# Side-chain chemistry in a minibinder for a mitotic inducer protein phosphatase

The target was the mitotic inducer protein phosphatase from Thermoproteota, possibly a single domain of it.

Target sequence: MGGKHGKYVYVKRGDGWYVKVRVFKNRPQDSPEKYLVVGPKRREAPITFQVLEEEDLPEEARRALYLV

Starting binder sequence: SNRAVKRQVERMFRNLKRKLDRAGGSKARKRRILRRYKRMFQRNYRYYKRLGMRRGARLQRALIELVDSLLDEVDDD

This is the structural model for those sequences.
């Protein structure tokens, strides 16, 4: 079964910003290619999306959160 | 402050997901269902925005964004 809210999530950065990310379920959890940053940073996540913490992402994917 | 709103959203998403599951592998039926929901949310958004009901309008925009993301998933499959 797929996830509750689809394959798009928001990830909360350590500085309080939120970034929309596409999750590719077929890729290993520790693979940075599992996570694609797709949106600009926002101050709040929409209530309709799952929110992950940046610590849930591998280090290389975490760095990508900060390029936007 | 929005626990009740989150429960409402979860209930609506369960209902939408059930309809999408009934569509099986038909991308066309899934798109039709999703577009129908999007039209409803867009109508609600315009209504709430017109009345200055900011929390209601904001919820409809969040639902529209969810539906757009789901449409992208259908197109990727």
């Amino acid at each position: 079964m797929g996830g509750k809210h689809g394959k798009y999530v928001y990830v909360k950065r350590g500085d309080g910003w939120y970034v929309k990310v596409r999750v590719f379920k077929n890729r290993p959890q520790d693979s940075p290619e599992k996570y694609l940053v797709v949106g600009p940073k926002r101050r709040e996540a929409p209530i309709t999306f799952q929110v992950l913490e940046e610590e849930d992402l591998p280090e290389e994917a975490r760095r990508a959160l900060y390029l936007v | 402050s929005n626990r009740a709103v989150k429960r409402q959203v979860e209930r609506m998403f369960r209902n939408l997901k059930r309809k999408l599951d009934r569509a099986g592998g038909s991308k066309a039926r899934k798109r039709r269902i999703l577009r129908r929901y999007k039209r409803m949310f867009q109508r609600n958004y315009r209504y709430y925005k017109r009345l200055g009901m900011r929390r209601g309008a904001r919820l409809q925009r969040a639902l529209i964004e969810l539906v757009d993301s789901l449409l992208d998933e259908v197109d990727d499959d």

All structures and binding outcomes here were computed, and none was checked by experiment.

## Helix 3 and the target's strands

The first mutant, E73N/D76W, was predicted to bind more weakly than the start, which remained the working design. Near the end of binder helix 3, Glu73 had hydrogen-bonded to the backbone of target Lys7, and Asp76 had formed a salt bridge with target Arg22. The mutant could not be placed reliably on the target. Removing two negative charges beside a basic surface was a plausible cause, although their effects could not be separated.

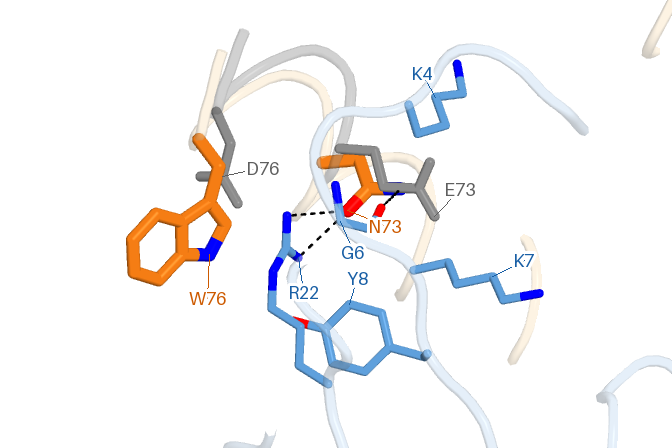
E73N/D76W near target Lys4, Gly6, Lys7, Tyr8 and Arg22, with old side chains in gray, new ones in orange and target residues in blue. The close-ups each come from a single predicted structure, whose polar contacts are dashed; the description keeps to bonds found in a majority of the models.

Predicted binding was also weaker for R58A/L70A. Neither helix 3 residue had touched the target consistently, and the mutant's placement was uncertain, so the contacts did not explain the loss.

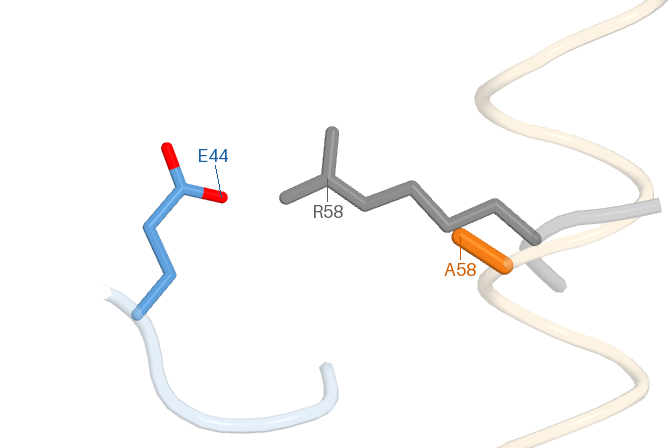
R58A beside target Glu44, with the mutant laid onto the working design's pose.

E65D weakened predicted binding. Binder Glu65, in helix 3, had formed salt bridges with target Lys20 and Arg42, hydrogen-bonded to Tyr10 and rested against Phe49. Aspartate kept the charge but gave no dependable complex. Being one methylene shorter, it probably could not reach all these partners at once.

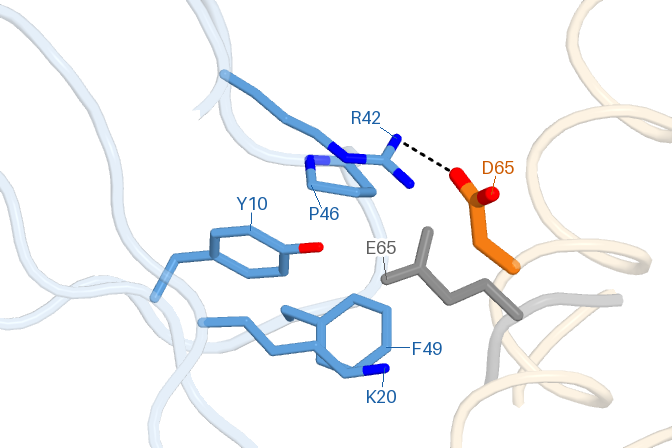
E65D among target Tyr10, Lys20, Arg42, Pro46 and Phe49.

L66W left predicted binding essentially unchanged. Like leucine at this helix 3 position, tryptophan lay against target Thr48 and Phe49. It added a hydrogen bond to the backbone of target His5, while binder Phe13 gained contact with target Thr48. A new hydrogen bond often just replaces one to water, which may explain the lack of benefit. The working design kept Leu66.

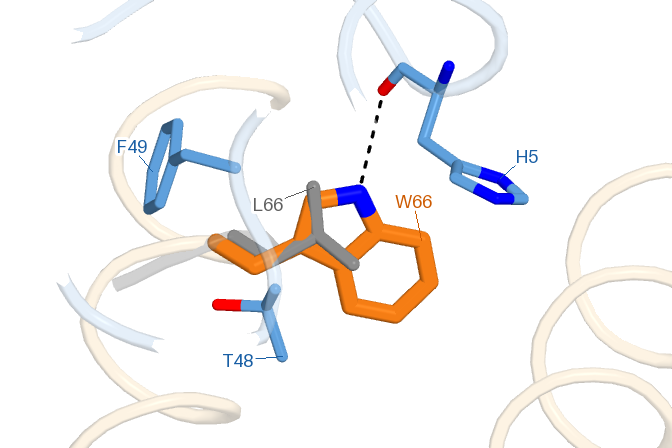
L66W with target His5, Thr48 and Phe49.

## Nonpolar contacts and their charged neighbors

The V5S/D72T mutant was predicted to bind more weakly. Val5 in binder helix 1 had touched target Ile47, and Asp72 in helix 3 had leaned on target Tyr8. No clear binding mode emerged for the mutant. Serine offers less nonpolar surface than valine, and threonine is uncharged and fits helices rather poorly, so either mutation could have been responsible.

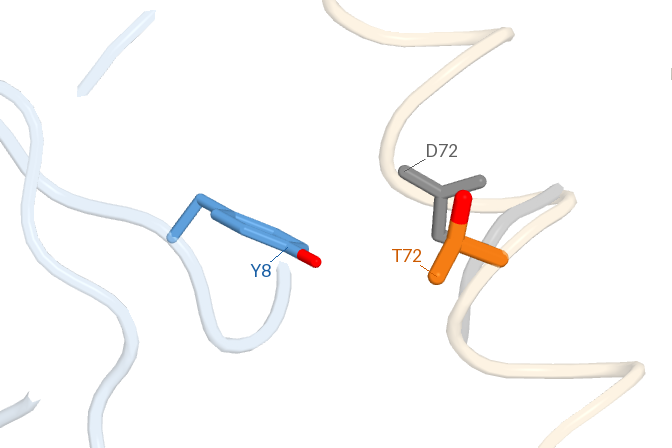
D72T beside target Tyr8, superimposed on the working design's pose.

With N2D/L63D, predicted binding was again weaker. Binder Asn2, at the start of helix 1, had contacted target Ile47, and Leu63 in helix 3 had contacted target Thr48. The new contacts could not be established. Partly burying a charge in place of leucine may have been costly, but L63D was not tested alone.

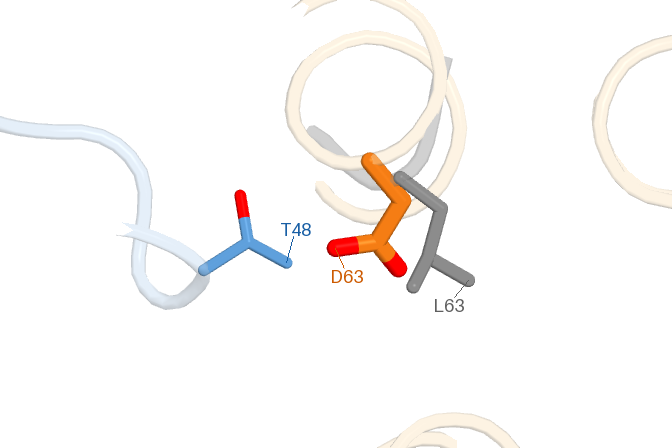
L63D beside target Thr48, overlaid on the working design's pose.

E65I/D77E gave weaker predicted binding, with no well-defined complex. Isoleucine could supply none of the polar bonds that binder Glu65 had made. In the binder's tail, Asp77 had paired with target Lys7, and glutamate preserved that charge. Position 65 was therefore the likelier cause, though the pair could not prove it.

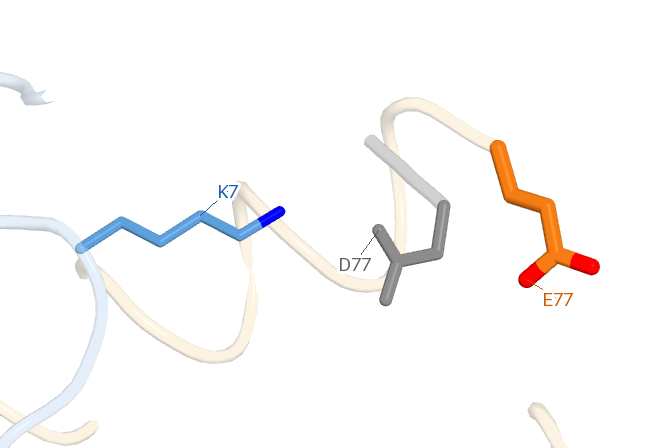
D77E near target Lys7, shown in the working design's pose.

E73K was predicted to bind more weakly. Binder Glu73 had lain along target Gly6, Lys7 and Tyr8, hydrogen-bonding to the strand's backbone, whereas the mutant found no convincing fit. A lysine side chain cannot replace glutamate as a hydrogen-bond acceptor, and its charge was probably unwelcome near target Lys7 and Arg22.

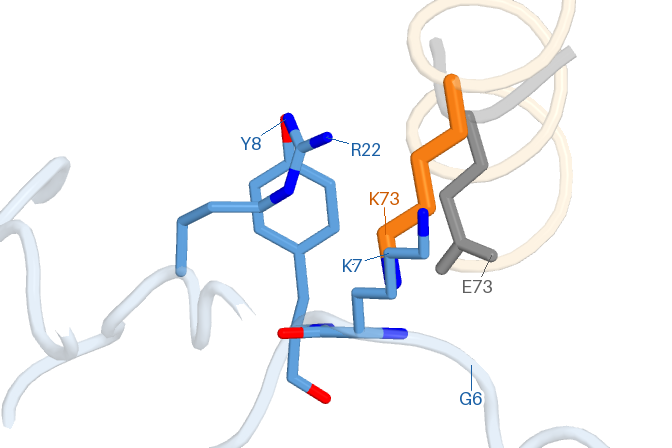
E73K with target Gly6, Lys7, Tyr8 and Arg22, laid onto the working design's pose.

For E65Y, predicted binding was weaker. The mutant's position on the target was unresolved, but a neutral tyrosine could not have kept the salt bridges to target Lys20 and Arg42. Its hydroxyl and ring apparently offered too little in exchange.

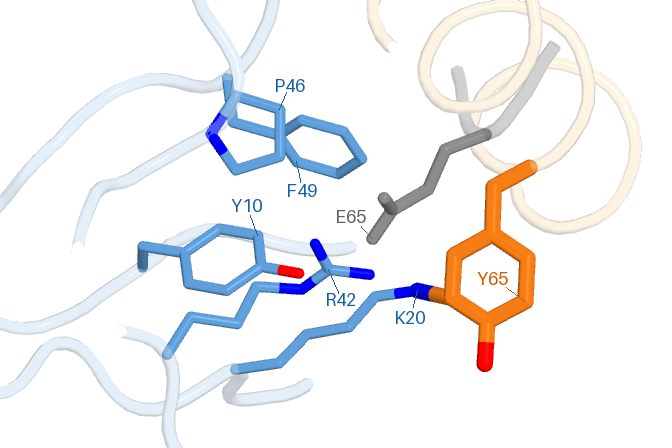
E65Y among target Tyr10, Lys20, Arg42, Pro46 and Phe49.

S69A also weakened predicted binding. One helical turn beyond Glu65, binder Ser69 had nestled against target Tyr8 and Phe49 and hydrogen-bonded to Lys20. The mutant yielded no reliable complex. Alanine favors helices and lacks only serine's hydroxyl, so the loss suggested that this small polar group mattered.

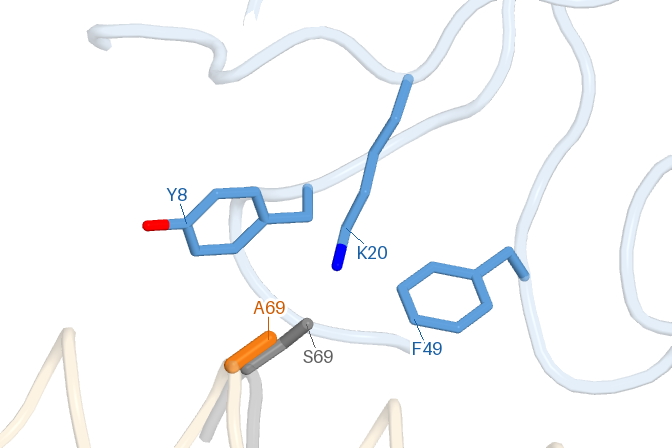
S69A with target Tyr8, Lys20 and Phe49, superimposed on the working design's pose.

The E65R mutant was predicted to bind more weakly, leaving the starting sequence as the working design. Its binding mode was uncertain, but reversing the charge presumably turned attraction to target Lys20 and Arg42 into repulsion.

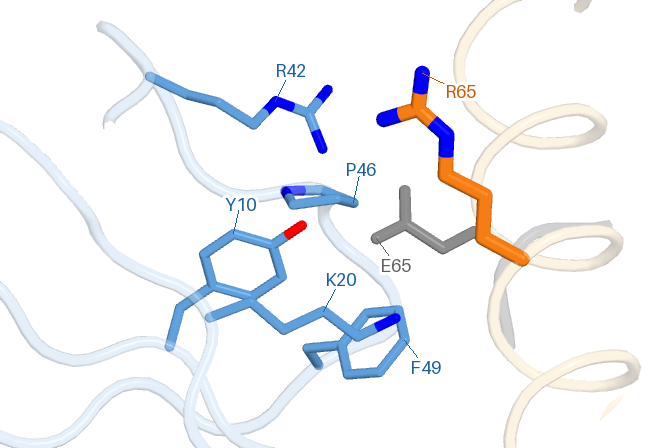
E65R near target Tyr10, Lys20, Arg42 and Phe49, overlaid on the working design's pose.

## The target loop from Arg42 to Phe49

L59Y/A62D was predicted to bind much more tightly and became the working design. In binder helix 3, Leu59 had only grazed target Ile47, whereas Tyr59 rested against it. Binder Asp62 kept alanine's backbone hydrogen bond to target Thr48, shifted its packing from Thr48 to Pro46 and Ile47, and added a hydrogen bond to the Ile47 backbone.

The broad aromatic ring and the short hydrogen-bond acceptor plausibly secured the loop together, although neither could be credited alone. The gain came even though binder Arg58 and Arg61 now lay near the similarly charged target Arg42. Binder Arg58 also picked up contact with target Glu44.

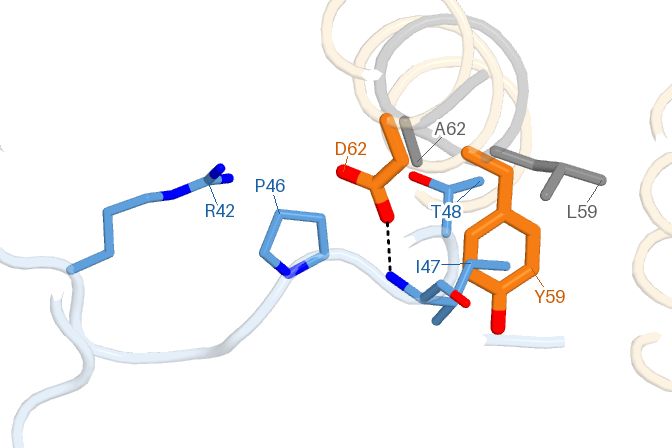
L59Y/A62D with target Arg42, Pro46, Ile47 and Thr48.

On this new background, E65Y again made predicted binding weaker. This time the new contacts were clear: binder Tyr65 hydrogen-bonded to target Arg42 and lay against it and Pro46. Gone were glutamate's salt bridges and its contacts with target Tyr10 and Phe49, and binder Ser69 lost touch with target Tyr8. Tyrosine evidently could fit here without doing the carboxylate's job.

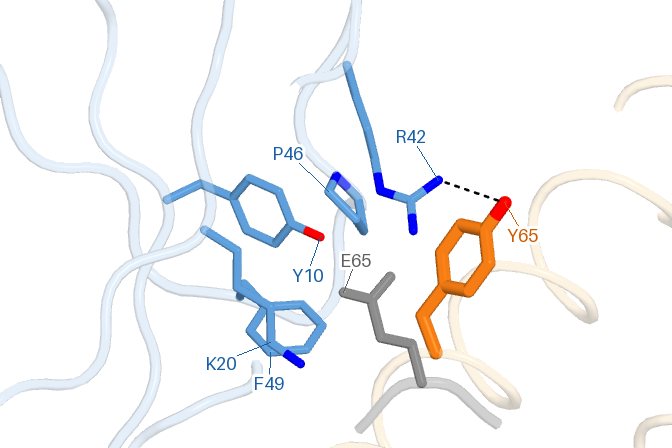
E65Y in the L59Y/A62D background, with target Tyr10, Lys20, Arg42, Pro46 and Phe49.

Predicted binding was far weaker for F13Y/E65G. Phe13 in binder helix 1 had touched target Met1 and His5, but where its replacement would sit was unclear because the complex was poorly defined. Glycine removed the whole side-chain network of binder Glu65 and may have loosened the helix. That fitted the other results at position 65, although a contribution from F13Y could not be excluded.

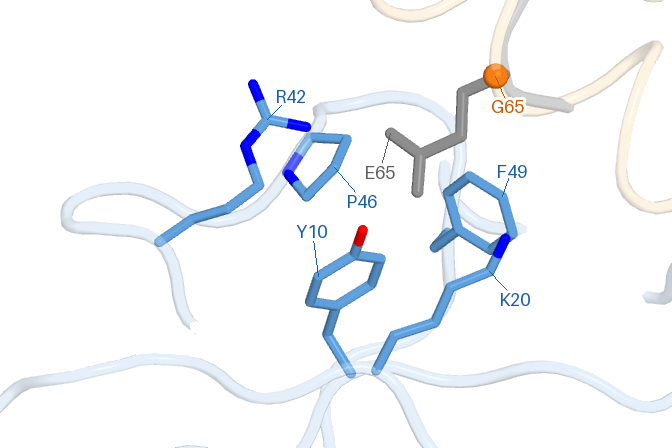
E65G among target Tyr10, Lys20, Arg42, Pro46 and Phe49.

D62P was predicted to bind more weakly, so the working design kept Asp62. Proline touched target Ile47 and Thr48 and retained the backbone hydrogen bond to Thr48, but lost the bond to the Ile47 backbone and the contact with Pro46. Binder Arg58 also lost its salt bridge with target Glu44. These losses, perhaps with proline's strain on the helix, seemed to outweigh contacts gained at target Tyr8 and Arg22.

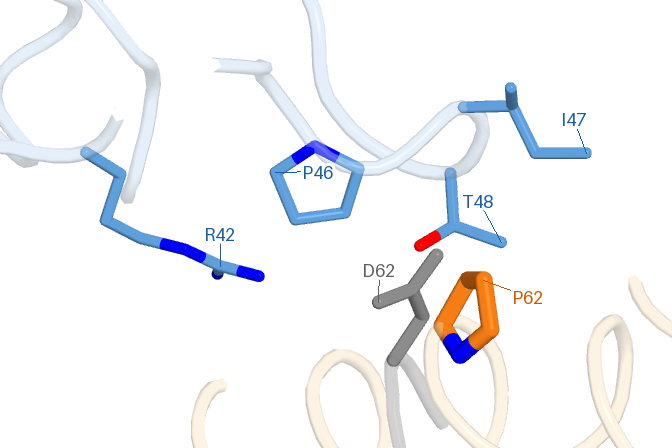
D62P beside target Arg42, Pro46, Ile47 and Thr48.

## Around target His5 and Thr48

F13V strengthened predicted binding and was carried forward. Binder Phe13 had reached target Met1 and His5, whereas the smaller valine only brushed Thr48. Elsewhere, binder Asp62 gained contact with target Thr48, and binder Asp76 with target Arg22. Binder Glu73 switched its hydrogen bond from the backbone of target Lys7 to that of Tyr8. Binder Leu70 left target His5, and binder Arg61 no longer sat close to target Arg42. Removing the ring may have let helix 3 settle more favorably.

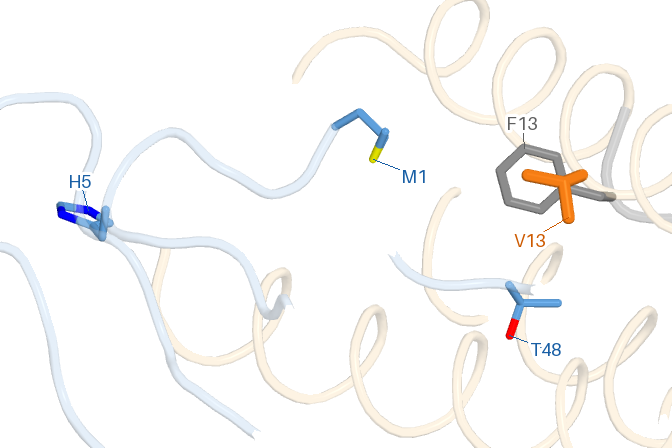
F13V with target Met1, His5 and Thr48.

The L63G mutant was predicted to bind more tightly and became the working design. Binder Leu63 had pressed against target Thr48, which glycine hardly reached. However, binder Val13 now met target Thr48, binder Lys6 touched target Ile47, and binder Asp77 hydrogen-bonded to target His5. Removing bulk may have allowed helix 1 to approach the loop, without introducing a charge as the earlier N2D/L63D mutant had at this position.

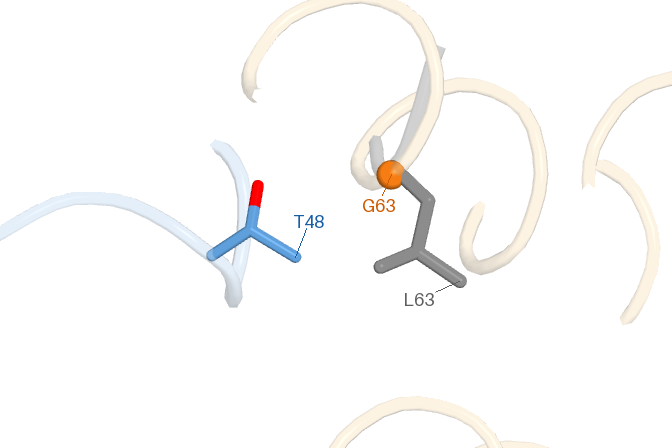
L63G beside target Thr48.

## The interface as a whole

The best design carried F13V/L59Y/A62D/L63G, and its predicted binding was far stronger than that of the start.

Final binder sequence: SNRAVKRQVERMVRNLKRKLDRAGGSKARKRRILRRYKRMFQRNYRYYKRLGMRRGARYQRDGIELVDSLLDEVDDD

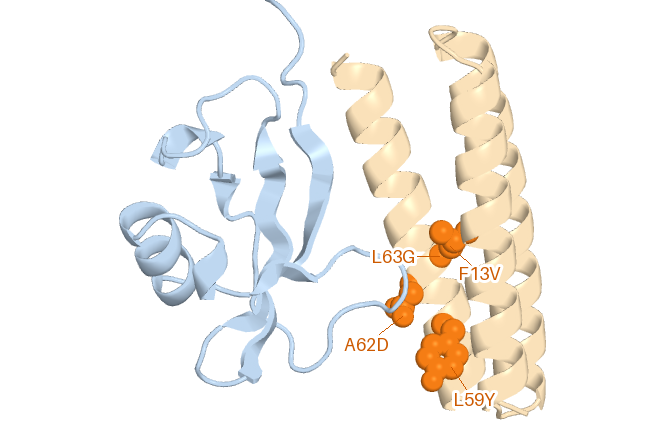
The final complex, with the target in pale blue, the binder in pale orange and the side chains that differ from the start as orange spheres.

The predictions favored a binder whose helix 3 presented well-placed acidic and polar groups to the target's basic surface. The clearest preference was for binder Glu65, facing target Tyr10, Lys20 and Arg42, where both charge and reach appeared necessary. Single mutations also supported a small hydroxyl at binder position 69, glutamate at 73 and aspartate at 62, the last two bonding to the target's backbone. Binder Asp76 paired with target Arg22, and binder Arg55 and Arg58 with target Glu44, although their individual contributions were not isolated.

Along target Ile47, Thr48 and Phe49, the predictions favored binder Tyr59 in combination with Asp62, a hydrophobic side chain at 66, where leucine sufficed, and smaller residues at 13 and 63. They argued against shortening, neutralizing or reversing the charge of binder Glu65, placing lysine at 73, removing the hydroxyl at 69 or putting proline at 62.